# Mutating a nanobody against a carbohydrate-binding domain-containing protein

The target was a carbohydrate-binding domain-containing protein from Pseudomonadota.

Target sequence: MKILLTSLSLGAALTLGAADANAAEVIAIEQTDQAPLSDGRCGSEEWKLATKIELPAQVAVYLMHDRNSLFVCAKGKAEDYTVIDLYIEDAETGHFHNLHASAQLGQRLRTDKEWSETKFWELEDWSGFWVPYAGNEETEEGVRTKFLEGSHREIQVLRKKFVGNSWKMMIEVSGVHHEGKYGAQFIYPDNAVDIDESTWGTFSFSNSKSVRD

Starting nanobody sequence: QVQLVESGGGSVQAGGSLRLSCVASGDTISTYAMGWFRQAPGKEREGVAALNTIGGGTYYADSVKGRFTVSLDNAKNTVYLQMNSLKPEDTALYYCAAIPAGRFGGSSDEFYRYWGQGTQVTVSA

This is the structural model for those sequences.
């Protein structure tokens, strides 16, 4: 992988460059003093200094955190029905968690060799922004679900959900248009696979989890 | 700002039913996702049920699935929790909570911004 992981240098964007073959991929997540407004949009003033990951097709992922939560927002183009999937290892159990946000919110768990079925709306220690279905539409590629608005997608994960001040994580953004076709998907880190956490990134928080009491 | 007021609590024998109401004022309830939480003495508050008021997505804790049903009456600006086949373990102070629409907080009370005062449910053996 040729992507040089950003350090804390600017917080304006991830720096991409030639990677040392022995360097660990670490993504420092920018801290915010104010949790973002839950409006389902990236690119407002509150996301200005978030850590940014550039993906193809003018898709971007913004990350920031406070003492209690990780905030993630995927930004697609106006015509996209952007879907975000987070894959996170629970370092305490070794299990993999998938947190899915589209017009439906769901989660999956991998405790053994297989991912569970998706449990829609059964969210534990996370929240997502979604938009209502608006029926179906016919396209040259068949029938697809129509949404009222879905070019941005926002997830909030409570830091208490997983142990540690850094998480092994993989990010997938899908449901976007690329080169005239709907349904493209992009993965960060590049070449990551959802069954092998050694291919994932290490996303680090800049401070300890909040202390209750 | 929305204000939430629960009612319908009381005492009931095991196997009985109760219906809790959560009336919203100051705002339209359908602009929120709604949750029901409970706290028994000496225990942490836990999520019981939640409703996406747009599109109808629901969450139920495993301990209440099949027994409890959440529903919405937009005309009365009210969300209900129908509790059937009640058990002594259901004894708790029950809270209604809300988060702005477009989000869904599931079982985690940390996402809910607006809270009612609670209504007591007591289930005798």
């Amino acid at each position: 992988m040729k992507i040089l992981l950003t350090s804390l240098s600017l917080g304006a964007a991830l720096t991409l460059g030639a990677a040392d073959a022995n360097a660990a991929e670490v993504i420092a997540i920018e801290q915010t003093d104010q949790a973002p407004l839950s409006d389902g949009r990236c690119g407002s003033e509150e996301w200005k200094l978030a850590t940014k990951i550039e993906l193809p097709a003018q898709v971007a992922v913004y990350l920031m955190h406070d003492r209690n939560s990780l905030f993630v927002c995927a930004k697609g183009k106006a015509e996209d029905y952007t879907v975000i999937d987070l894959y996170i290892e629970d370092a305490e159990t070794g299990h993999f968690h998938n947190l899915h946000a589209s017009a439906q919110l769901g989660q999956r768990l991998r405790t053994d060799k297989e991912w569970s079925e998706t449990k829609f709306w059964e969210l534990e220690d996370w929240s997502g922004f979604w938009v209502p279905y608006a029926g179906n539409e016919e396209t040259e590629e068949g029938v697809r679900t129509k949404f009222l608005e879905g070019s941005h997608r926002e997830i909030q994960v409570l830091r208490k959900k997983f142990v540690g001040n850094s998480w092994k994580m993989m990010i997938e953004v899908s449901g976007v248009h690329h080169e005239g076709k709907y349904g493209a998907q992009f993965i960060y880190p590049d070449n990551a696979v959802d069954i092998d956490e050694s291919t994932w990134g290490t996303f680090s928080f800049s401070n300890s989890k909040s202390v209750r009491d | 700002q929305v204000q939430l007021v629960e009612s319908g609590g009381g005492s009931v024998q095991a196997g009985g039913s109760l219906r809790l109401s959560c009336v919203a004022s100051g705002d339209t309830i359908s602009t929120y996702a709604m949750g029901w939480f409970r706290q028994a003495p000496g225990k942490e508050r836990e999520g019981v049920a939640a409703l996406n008021t747009i599109g109808g997505g629901t969450y139920y804790a495993d301990s209440v699935k099949g027994r409890f049903t959440v529903s919405l009456d937009n005309a009365k600006n009210t969300v209900y929790l129908q509790m059937n086949s009640l058990k002594p373990e259901d004894t708790a102070l029950y809270y209604c909570a809300a988060i702005p629409a477009g989000r869904f907080g599931g079982s985690s009370d940390e996402f809910y911004r607006y809270w009612g005062q609670g209504t007591q449910v007591t289930v005798s053996a």

Every structure and outcome here came from computational prediction, not from an experiment.

## Variant 1: T58Y and G105L

Combining T58Y in CDR2 with G105L in CDR3 made the modelled interaction much weaker. Thr58 had only grazed the target's Phe120 and Trp121, and Gly105 its Trp126 and Ser127. The larger side chains may have lacked room, but the variant could not be placed reliably, and the starting design remained the parent sequence.

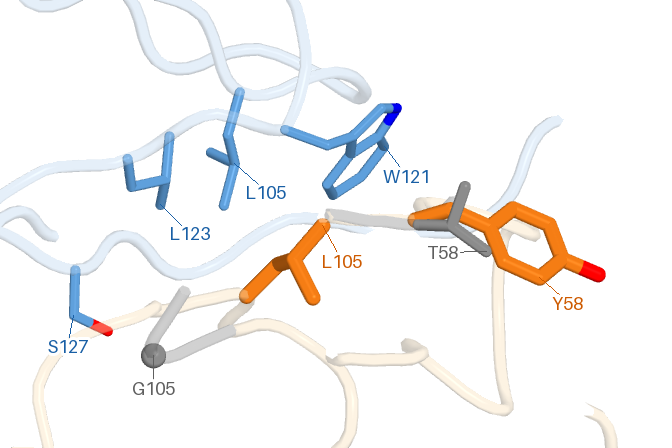
G105L and T58Y overlaid on the parent's pose, with old side chains gray, new ones orange, and target Leu105, Trp121, Leu123 and Ser127 blue. Here and below, any dashes link polar atoms that lie close in one sampled model; the text goes by what most predictions agree on, which may be fewer bonds.

## Variant 2: Y59M and G102T

With Y59M in CDR2 and G102T in CDR3, the modelled interaction grew stronger. Met59 rested against target Glu122, as tyrosine had. Thr102 kept the main-chain hydrogen bond to target Trp130, added another, and packed against neighbouring Phe129, while binder Ala101 also gained a bond to Trp130. Threonine may have steadied a flexible loop, although neither mutation was tested alone. Both were carried forward.

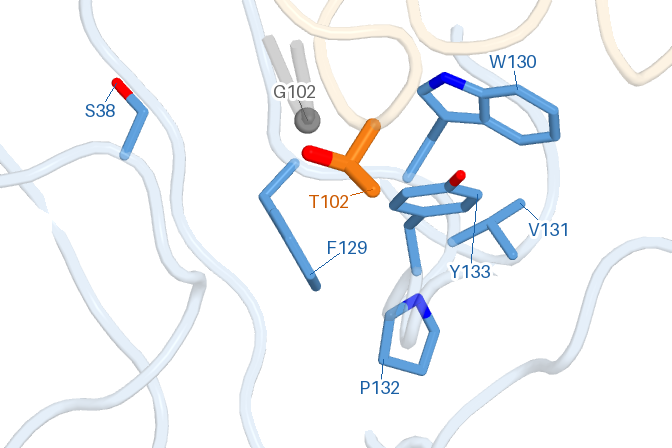
G102T beside target Phe129, Trp130 and Pro132.

## Variant 3: T102N and S108K

The CDR3 pair T102N and S108K sharply weakened the modelled interaction, leaving no dependable pose. In the parent sequence, Thr102 lay against target Phe129 and Ser108 hydrogen-bonded to target Asp125. Asparagine lacks threonine's methyl group, and lysine, despite its complementary charge, may have been too long to replace serine.

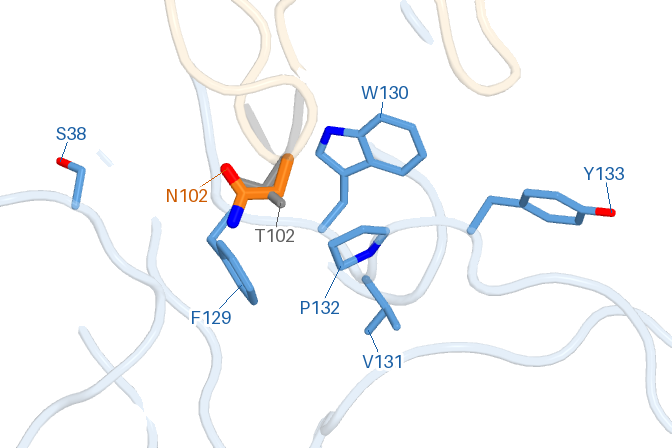
T102N near target Ser38, Phe129 and Trp130.

## Variant 4: G57K

On its own, G57K in CDR2 left the modelled interaction far weaker. Lysine packed against target Trp121, which glycine had scarcely reached. However, target Glu122 lost both its contact with binder Met59 and its salt bridge to framework Lys65, and Thr102 lost one bond to target Trp130. The new contact apparently came at the expense of its surroundings.

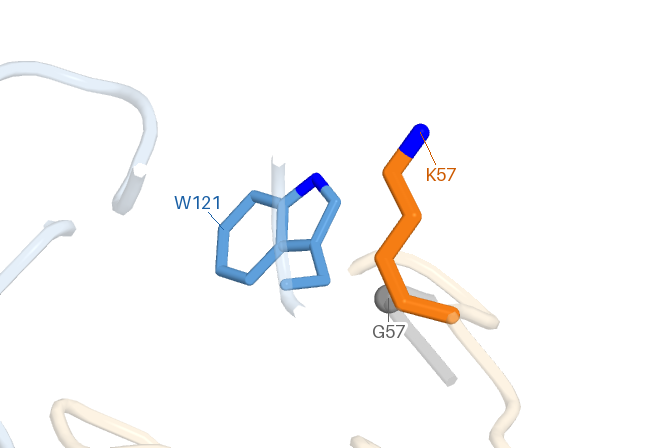
G57K next to target Trp121.

## Variant 5: G105R and S108Y

The modelled interaction became much weaker when CDR3 received G105R and S108Y. Gly105 had sat lightly beside target Trp126 and Ser127, while Ser108 bonded to both the backbone and side chain of target Asp125. Two bulky replacements could have crowded this stretch, but no trustworthy pose emerged to show it.

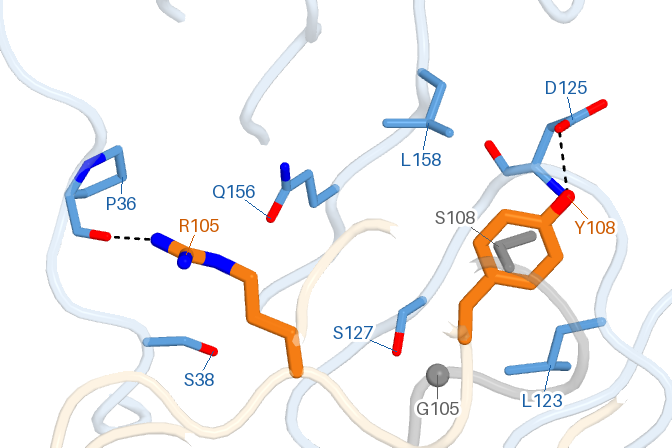
S108Y and G105R with target Leu123, Asp125 and Ser127.

## Variant 6: A101H and E110F

A101H and E110F, both in CDR3, strengthened the modelled interaction and joined the parent sequence. His101 preserved the backbone hydrogen bond to target Trp130. Glu110 had formed a salt bridge with target Lys160 but also lay near the negatively charged Asp125. Phe110 gave up that bridge, kept the contact with target Leu158 and added one with Asn68.

Elsewhere, binder Ser107 gained a main-chain bond to target Leu123, and Thr102 lost one bond to Trp130. Relieving repulsion and extending the packing may have outweighed the losses, though His101 could also have contributed.

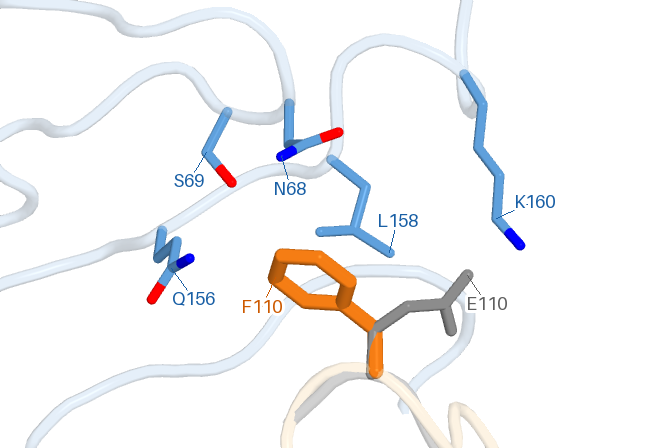
E110F among target Asn68, Leu158 and Lys160.

## Variant 7: I54L and F111Y

Pairing I54L in CDR2 with F111Y in CDR3 produced a far weaker modelled interaction, with no reliable placement. Ile54 had only brushed the target, whereas Phe111 nestled against its Asp125, Trp126, Ser127, Gln156 and Leu158. So enclosed a site might not accept an extra hydroxyl, but the two mutations were not separated.

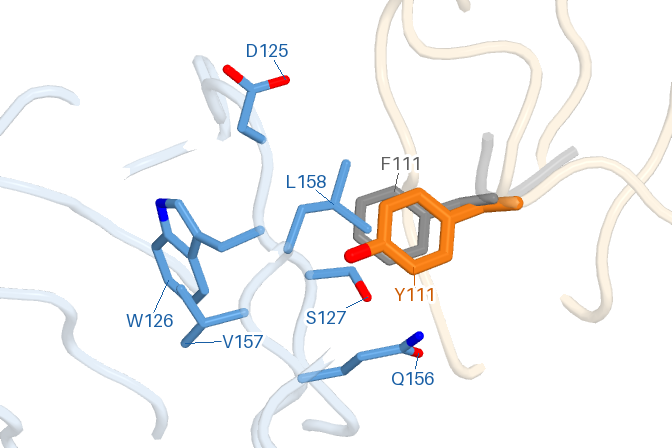
F111Y surrounded by target Asp125, Trp126, Ser127, Gln156 and Leu158.

## Variant 8: F104Y and G105R

The adjacent CDR3 mutations F104Y and G105R greatly weakened the modelled interaction. Phe104 had leaned on target Trp121 and Leu123, a hydrophobic pair suited to a nonpolar ring, and made a backbone hydrogen bond to Ser127. The new arrangement was uncertain, so a misplaced hydroxyl and a crowded arginine both remained possible causes.

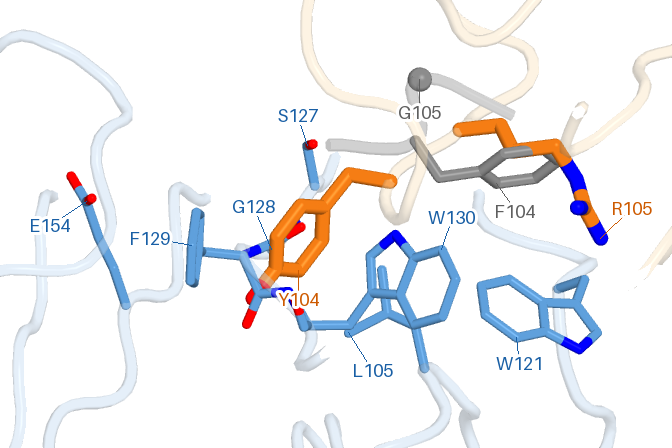
F104Y and G105R superimposed on the parent's pose, near target Trp121, Ser127 and Trp130.

## Variant 9: F110L and F111I

After F110L and F111I in CDR3, the modelled interaction was much weaker, and the pose was unresolved. The two rings had shared target Leu158 and together covered a patch including Asn68 and Trp126. Both replacements were hydrophobic too, which suggested that size or shape mattered at one position or both.

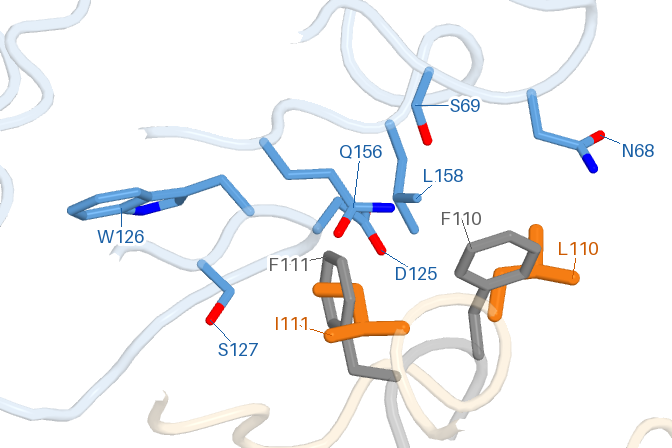
F111I and F110L near target Asn68, Trp126 and Leu158.

## Variant 10: F104P and F111Y

Introducing F104P and F111Y into CDR3 weakened the modelled interaction severely. Proline removed the ring that had met target Trp121 and Leu123 and may have distorted the backbone, while tyrosine added polarity at the position facing target Leu158. Without a credible pose, neither explanation could be confirmed.

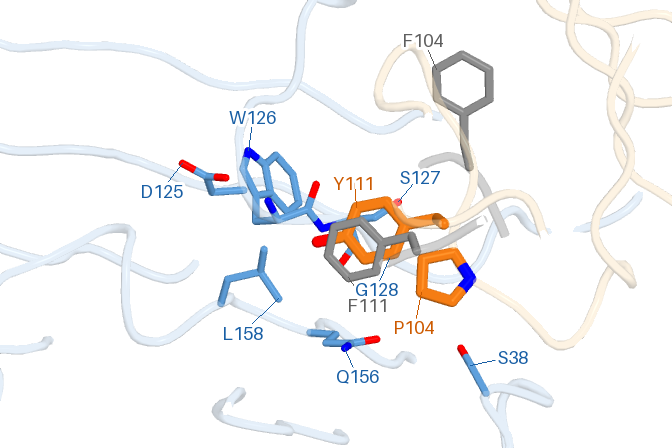
F111Y and F104P with target Trp126, Ser127, Gly128 and Leu158.

## Variant 11: T58W and F110P

A much weaker modelled interaction followed T58W in CDR2 and F110P in CDR3. Despite its size, Trp58 merely skimmed target Trp121. Pro110 still met target Leu158 but no longer Asn68. Binder Arg103 gained contact with target Gly128, but Ser107 lost its hydrogen bonds to target Leu123, perhaps because proline reshaped the loop.

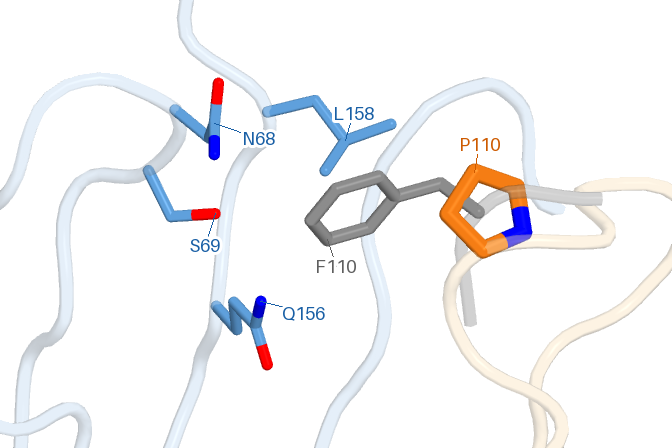
F110P beside target Asn68 and Leu158.

## Variant 12: F104M and S108Y

F104M and S108Y in CDR3 made the modelled interaction far weaker and gave no convincing pose. Flexible methionine may have been a poor substitute for the flat ring against target Trp121. Tyrosine also holds its hydroxyl much farther out than serine, possibly too far to bond with target Asp125.

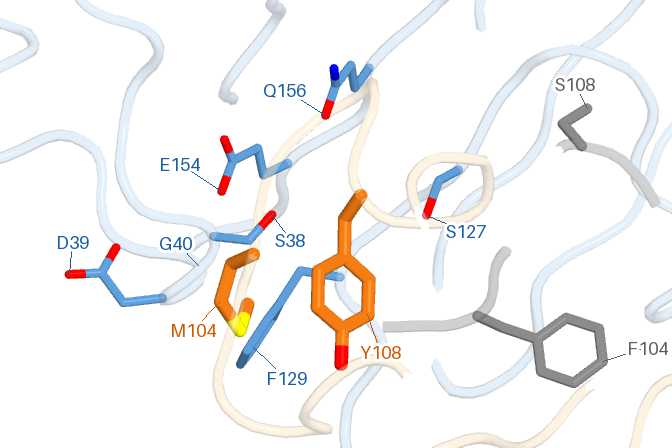
F104M and S108Y laid onto the parent's pose, with target Ser38, Ser127, Phe129 and Gln156.

## Variant 13: R103G

The single CDR3 mutation R103G caused a large weakening of the modelled interaction. Arginine had hydrogen-bonded to target Ser38, Ser127 and Gln156 and packed against Phe129, whereas glycine made only glancing contact. Binder His101, Thr102 and Ser107 each lost a contact too, although Ile99 gained one with Phe129. Arginine therefore seemed both to grip the target and to organize the loop.

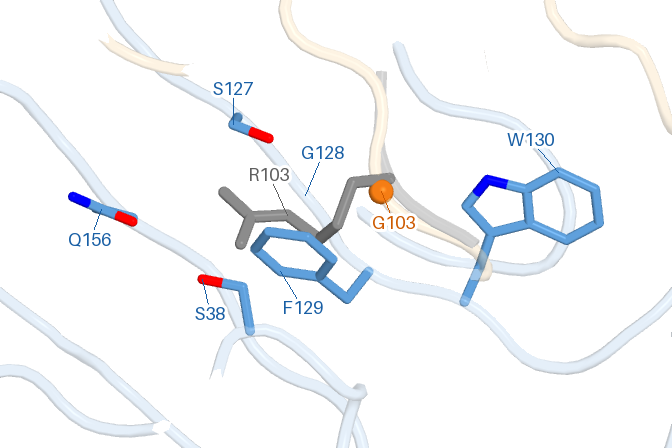
R103G facing target Ser38, Ser127, Phe129 and Gln156.

## Variant 14: G55I

The modelled interaction got stronger with G55I in CDR2. Glycine had hardly reached target Trp130, but isoleucine packed against both Trp121 and Trp130, plausibly covering their nonpolar ring surfaces. Binder Arg103 also traded its bond to target Gln156 for packing against Ser127 and Gly128. This variant became the parent sequence.

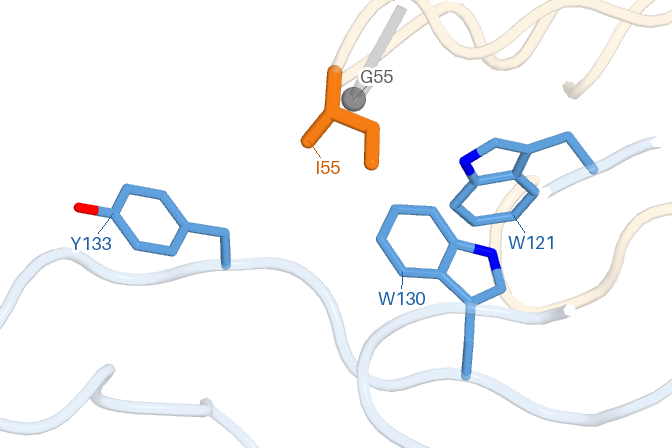
G55I beside target Trp121, Trp130 and Tyr133.

## Variant 15: I55Y

At the same CDR2 position, I55Y made the modelled interaction weaker. Tyrosine retained both tryptophan contacts and also reached target Gln104 and Tyr133. Binder Thr102 and Arg103 each regained a hydrogen bond, though Arg103 stopped packing against target Ser127. These mostly added contacts did not explain the decline.

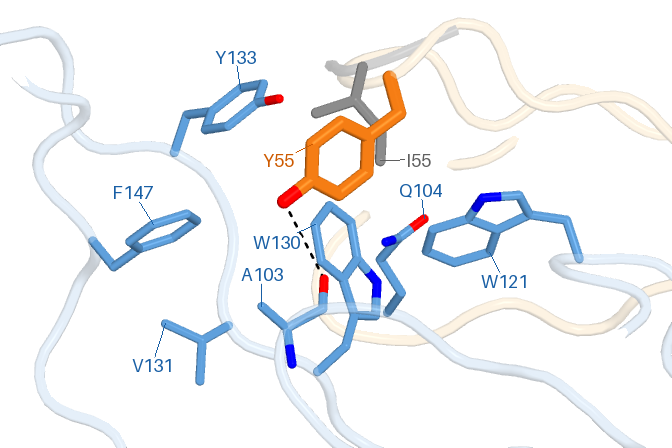
I55Y among target Gln104, Trp121, Trp130 and Tyr133.

## What the predictions favored

The best design was variant 14, carrying G55I, Y59M, A101H, G102T and E110F. Its modelled interaction was far stronger than the starting nanobody's, and its interface was confidently predicted.

Final sequence: QVQLVESGGGSVQAGGSLRLSCVASGDTISTYAMGWFRQAPGKEREGVAALNTIIGGTMYADSVKGRFTVSLDNAKNTVYLQMNSLKPEDTALYYCAAIPHTRFGGSSDFFYRYWGQGTQVTVSA

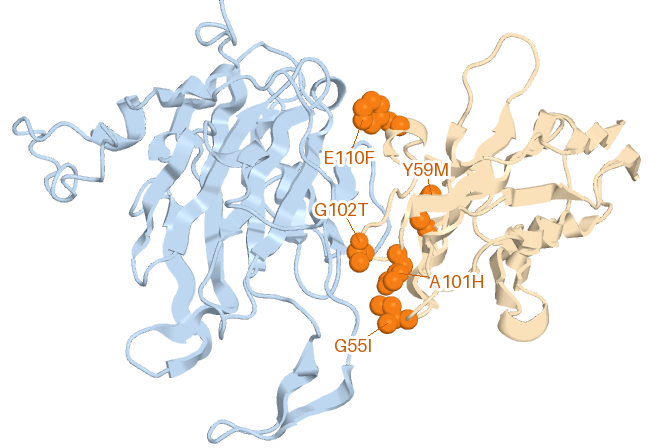
The final complex, with the target pale blue, the binder pale orange and side chains changed from the start as orange spheres.

The predictions favored a CDR3 that combined hydrogen bonds with aromatic packing along target residues 121 to 130. In the binder, Arg103 supplied a long polar anchor, the small Ser107 and Ser108 bonded to target Leu123 and Asp125, and Phe104, Phe110 and Phe111 covered the patches around target Trp121 and Leu158. In CDR2, isoleucine at 55 suited the target's tryptophans better than glycine or tyrosine. Met59 with Thr102, and His101 with Phe110, were favored as pairs.

The clearest things to avoid were glycine at binder position 103 and lysine at 57. Every variant that enlarged Thr58, Gly105 or Ser108, or replaced Phe104, Phe110 or Phe111, also fared much worse, although those warnings all came from double mutations.